Side-chain changes in a nanobody modelled against a DUF2007 protein

A binder at this site must cover small alanines and larger aliphatic side chains on neighbouring helices while accommodating the hydroxyl and acidic groups around them. The target is a DUF2007 domain-containing protein from Capnocytophaga. All structures and effects described here come from structure prediction, and no binding was measured.

Target sequence: MKTELKKLYEGDLSTVTLLKAALEAVEITPIVKDPMASATIAGYGALGGAQQVFVFEDQWEQATTILRELNLNEG

Starting nanobody: QVQLQESGGGLVQPGGSLRLSCAASGSISSANTMGWYRQDPGKGRELVALIGIRGFLIYAGSVKGRFTISRDNAKNTVYLEMSSLKPEDTAVYYCNAFSRYSPSPGEQFWGQGTQVTVSS

Numbering is sequential along each chain. Every change is made in the nanobody and compared with the baseline, the best design up to that point.

The first design introduces Thr33→Val + Gln108→His, in CDR1 and CDR3. The starting nanobody cannot be placed reliably, so the old residues have no assignable contacts. The predicted effect is an improvement, and both changes enter the baseline. Val33 rests against target Leu18 and Leu70, while His108 lies against target Ser14 and Leu18 and hydrogen-bonds to the Ser14 backbone. Swapping a hydroxyl for a methyl plausibly suits the leucines, but the two changes cannot be credited separately.

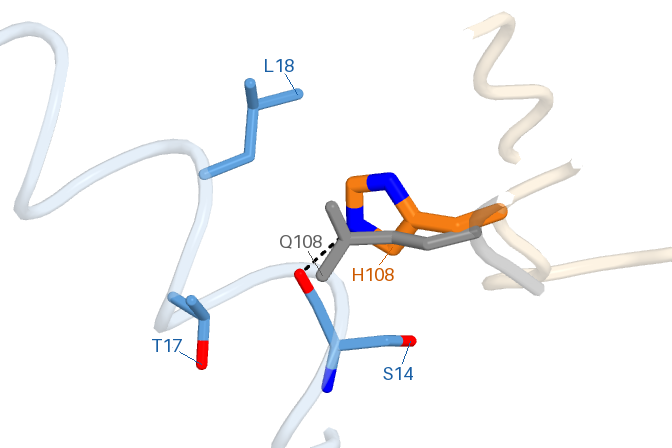
Gln108→His near target Ser14, Thr17 and Leu18, with the old side chain gray, the new one orange and target residues blue, as in all close-ups. These views use one predicted model apiece and draw its polar contacts as dashes; the description keeps to bonds found in a majority of the models.

Val33→Tyr enlarges the side chain facing target Leu18 and Leu70. In the model, this seems to hurt binding. The complex loses its defined arrangement, perhaps because the ring needs more room than the leucines leave.

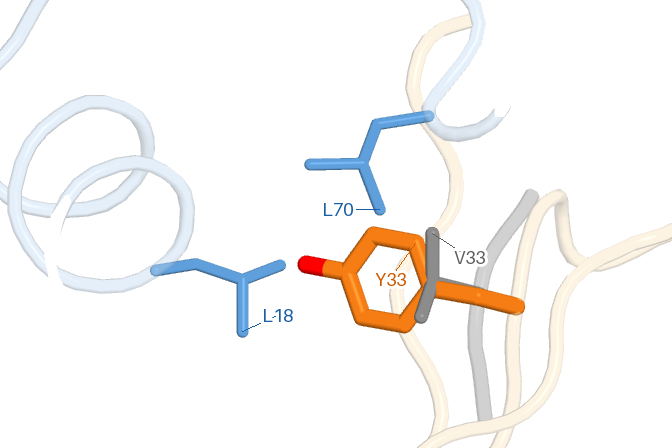
Val33→Tyr with target Leu18 and Leu70.

Ile58→Val + Gly106→Thr alters a CDR2 contact with target Ala22 and a CDR3 residue whose backbone hydrogen-bonds to target Ser14. Predicted affinity declines, and the docking becomes uncertain. A shorter reach toward the helix or a β-branched residue in the loop could be responsible.

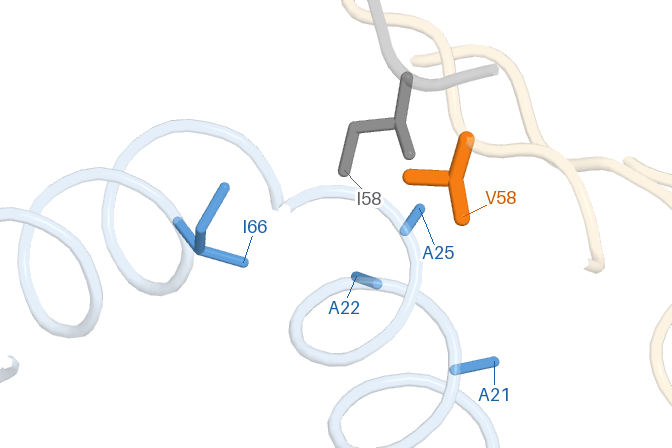
Ile58→Val with target Ala21, Ala22, Ala25 and Ile66.

Phe56→Tyr adds a hydroxyl to a CDR2 ring that lies against target Ile66 and Glu69. The computed affinity is about conserved, and the baseline stands. Tyr56 keeps the Glu69 contact, and both its backbone and that of binder Ile53 form hydrogen bonds with Glu69. Binder Arg54 loses its salt bridge to that glutamate and His108 its bond to target Ser14, so gains and losses may cancel.

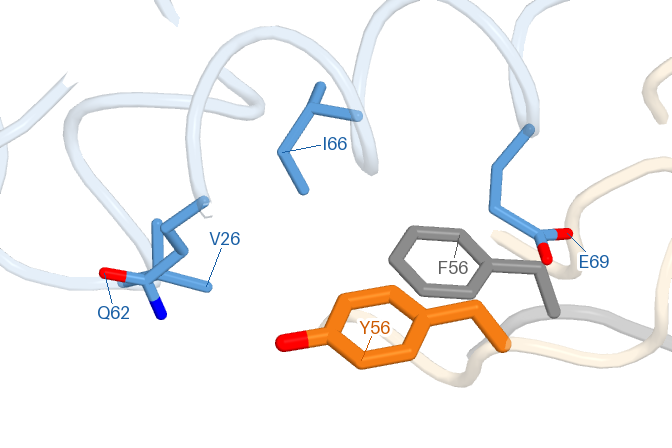
Phe56→Tyr with target Val26, Ile66 and Glu69.

Leu50→Phe replaces a CDR2 residue touching target Leu18 and Ala22. The prediction is a probable wash, and the change is not kept. The nanobody shifts, with Phe50 retaining only Leu18. Binder Ile53 gains target Glu69 and Asn71, while the Arg54 salt bridge and the Gly106 hydrogen bond disappear. The ring appears to be accommodated by repositioning.

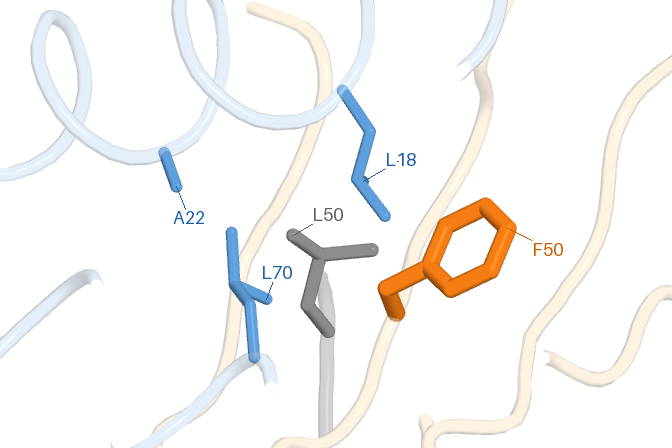
Leu50→Phe with target Leu18, Ala22 and Leu70.

Leu50→Ile + Phe98→Leu changes that same residue along with the CDR3 ring covering target Ser14, Thr15 and Leu18. The pair seems to weaken modelled binding, and no dependable placement emerges. Both positions remain nonpolar, which suggests that shape or size matters at one or both.

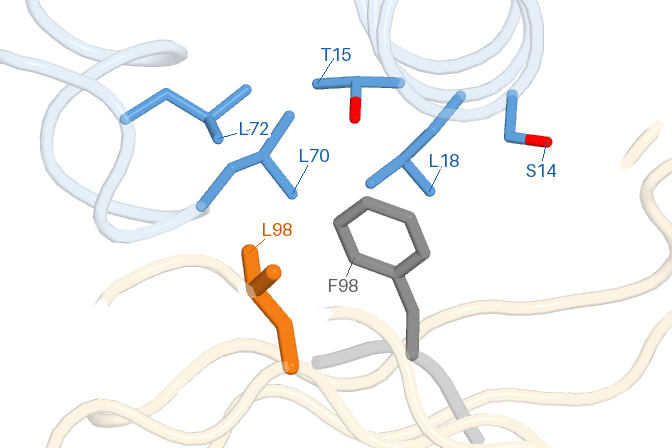
Phe98→Leu with target Ser14, Thr15, Leu18, Leu70 and Leu72.

Phe98→Ser + Pro105→His removes the same ring and a CDR3 proline that only grazes target Asp12. Predicted affinity falls sharply, and the binding geometry is unresolved. Serine probably cannot cover the surface that phenylalanine does, although the histidine may contribute.

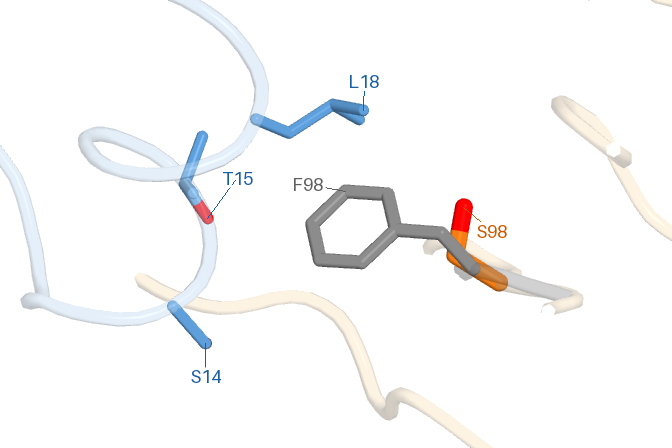
Phe98→Ser, overlaid on the earlier pose, with target Ser14, Thr15 and Leu18.

Tyr101→His + Gly106→Phe changes a CDR3 tyrosine lightly touching target Asn71 and Glu74, and the glycine bonded to target Ser14. The expected affinity is essentially unchanged, so neither is adopted. His101 makes no lasting contact, and Phe106 merely brushes target Asp12, Ser14, Thr15 and Leu72. Despite losing the Arg54 salt bridge as well, the design appears to tolerate bulk at 106.

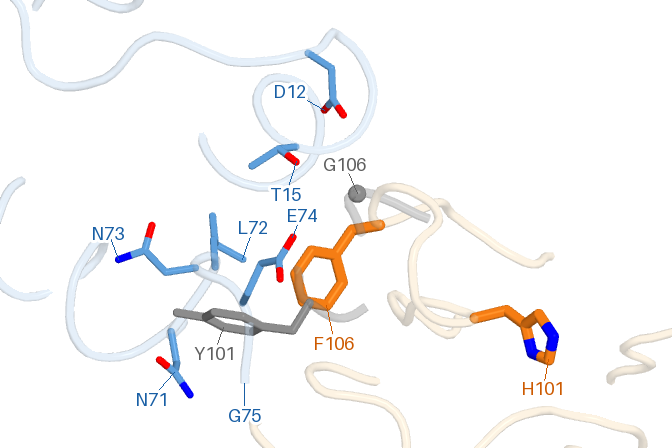
Tyr101→His + Gly106→Phe with target Asp12, Thr15, Asn71, Leu72 and Glu74.

Leu50→Asn + Phe56→Tyr changes the residues facing target Leu18 and Ala22, and target Ile66 and Glu69, respectively. A large impairment is predicted, with no credible docking. Because Tyr56 alone is neutral, the likelier cause is Asn50, whose amide would face a nonpolar surface offering few hydrogen-bond partners.

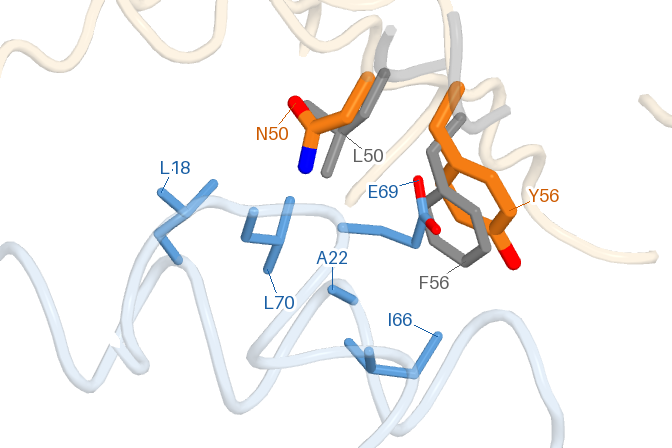
Leu50→Asn + Phe56→Tyr with target Leu18, Ala22, Ile66, Glu69 and Leu70.

Phe56→Leu + Phe98→Leu replaces the ring beside target Ile66 and Glu69 and the ring over target Ser14, Thr15 and Leu18. Computed binding seems to suffer. Leu56 still meets Glu69, but Leu98 only skims target Thr15, Leu70 and Leu72, and binder Val33 loses target Leu18. Both designs containing Leu98 fare worse, which points to the missing ring at 98 without isolating it.

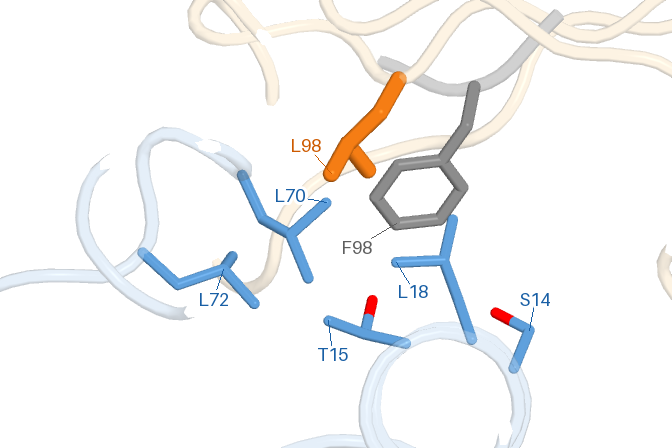
Phe98→Leu with target Ser14, Thr15, Leu18, Leu70 and Leu72.

Ser102→Arg lengthens a CDR3 residue with no persistent target contact. Predicted affinity improves, and Arg102 joins the baseline. It reaches the terminal Gly75 of the target, while binder Pro105 settles against target Asp12 and the Gly106 backbone hydrogen-bonds to that aspartate. A positive charge may suit the acidic tail around target Glu74, although the arginine forms no modelled salt bridge.

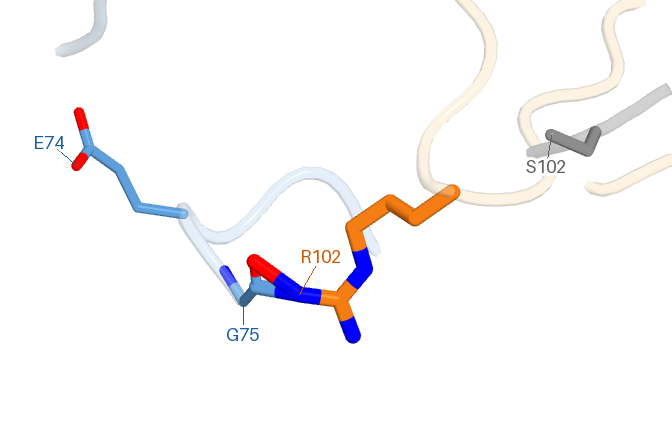
Ser102→Arg, with the old binder overlaid on the new pose, near target Glu74 and Gly75.

Gly52→Thr + Ile58→Leu changes a CDR2 glycine that makes no regular contact and the isoleucine touching target Ala22. The computed affinity is greatly improved, and both are carried forward. Thr52 meets target Leu70, and Leu58 spans target Ala22, Val26 and Ile66. Binder Leu50 moves from target Leu18 and Ala22 to Leu70, which Val33 gives up, and framework Tyr37 and Leu47 gain target Ala21 and Ala22, respectively. Fuller coverage of the helices probably explains the gain, though each change's share is unknown.

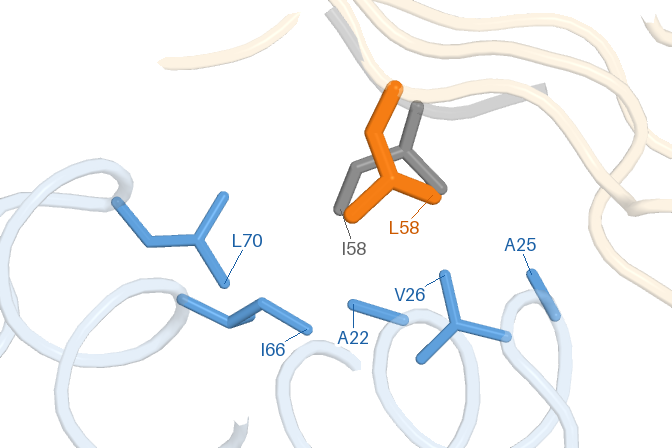
Ile58→Leu with target Ala22, Ala25, Val26, Ile66 and Leu70.

Thr52→Ile makes the residue beside target Leu70 larger and wholly nonpolar. The model indicates a probable impairment. Ile52 keeps that contact, but binder Leu50 trades Leu70 for target Leu18. The extra bulk may displace its neighbour, or the hydroxyl may be useful in a way the contacts do not show.

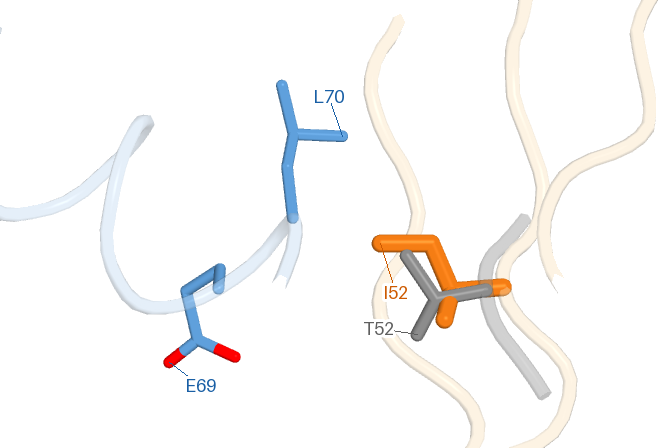
Thr52→Ile with target Glu69 and Leu70.

Arg54→His + Phe98→Asp changes a CDR2 arginine now only grazing target Asn71, and the ring over target Ser14, Thr15 and Leu18. This seems to damage predicted binding severely. His54 has no consistent partner, Asp98 scarcely reaches Leu18, and binder Leu47 loses target Ala22 and Ala25. Putting a carboxylate beside a leucine is the likely cost, though His54 is not tested alone.

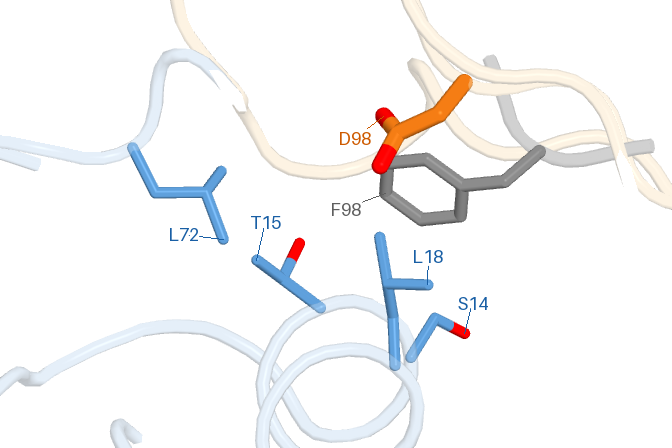
Phe98→Asp with target Ser14, Thr15, Leu18 and Leu72.

Phe56→Met + Gly106→Asn changes the ring against target Glu69 and the glycine whose backbone bonds to target Asp12 and Ser14. Modelled affinity holds roughly steady, and the baseline is retained. Met56 preserves the Glu69 contact, and Asn106 hydrogen-bonds to target Asp12 and Thr15. Nonpolar contacts reshuffle, and the new polar bonds may simply substitute for the old.

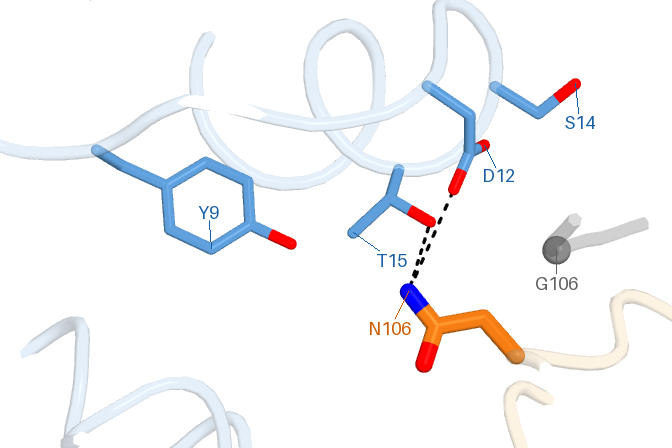
Gly106→Asn with target Tyr9, Asp12, Ser14 and Thr15.

Pro105→Ala removes the proline ring resting on target Asp12. The predicted affinity is about conserved, and the change is not adopted. Ala105 keeps the contact, and the backbone of binder Ser104 gains hydrogen bonds to target Asp12 and Thr15, while binder Arg100 loses its bond to target Tyr9. The loop seems able to exchange one set of polar contacts for another.

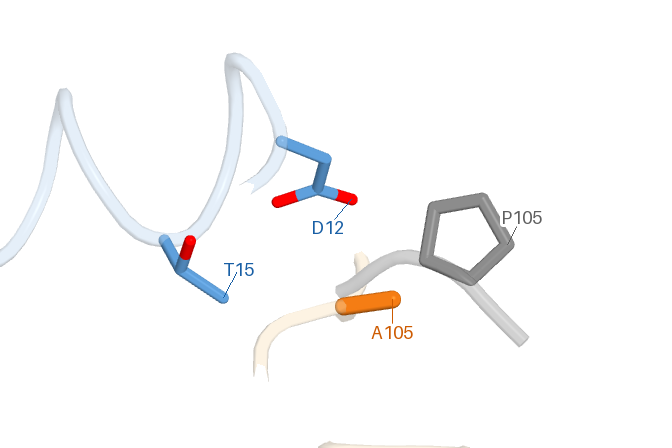
Pro105→Ala with target Asp12 and Thr15.

The best design overall carries Thr33→Val + Gly52→Thr + Ile58→Leu + Ser102→Arg + Gln108→His. It is predicted to be far better than the start, although confidence in its interface is only moderate.

Final nanobody: QVQLQESGGGLVQPGGSLRLSCAASGSISSANVMGWYRQDPGKGRELVALITIRGFLLYAGSVKGRFTISRDNAKNTVYLEMSSLKPEDTAVYYCNAFSRYRPSPGEHFWGQGTQVTVSS

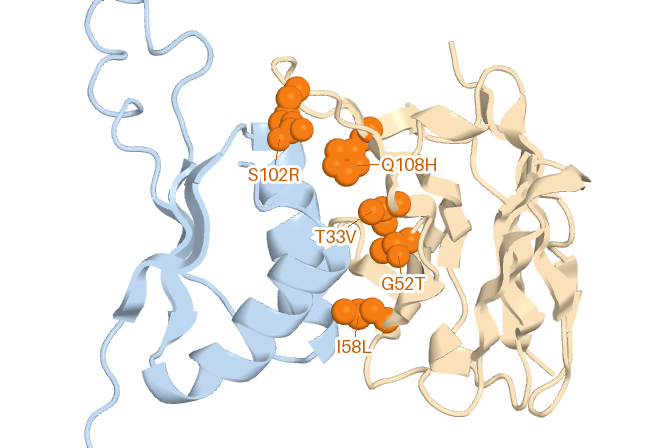
The final complex, with the target pale blue, the nanobody pale orange and side chains differing from the start as orange spheres.

The predictions favor closely fitted, largely nonpolar coverage of the target helices. Binder Val33, Phe98 and His108 surround target Leu18, with the histidine also bonding to the backbone of target Ser14. Binder Leu50 and Thr52 cover target Leu70, Leu58 spans target Ala22, Val26 and Ile66, and framework Tyr37, Leu47, Ala60 and Gly61 line the stretch from target Ala21 to Ala25. At the polar rim, binder Arg100 bonds to target Tyr9 and the Leu72 backbone, Arg102 lies against target Glu74, and the Gly106 backbone bonds to target Asp12 and Ser14.

The modelled preferences are a compact side chain at binder position 33, leucine or phenylalanine at 50, threonine at 52, leucine at 58, an aromatic ring at 98 and arginine at 102. Positions 56, 101, 105 and 106 accept some substitutions without predicted gain. The predictions disfavor tyrosine at 33 and isoleucine at 52 and, on the less direct evidence of paired changes, a polar residue at 50 or a smaller, polar or acidic one at 98.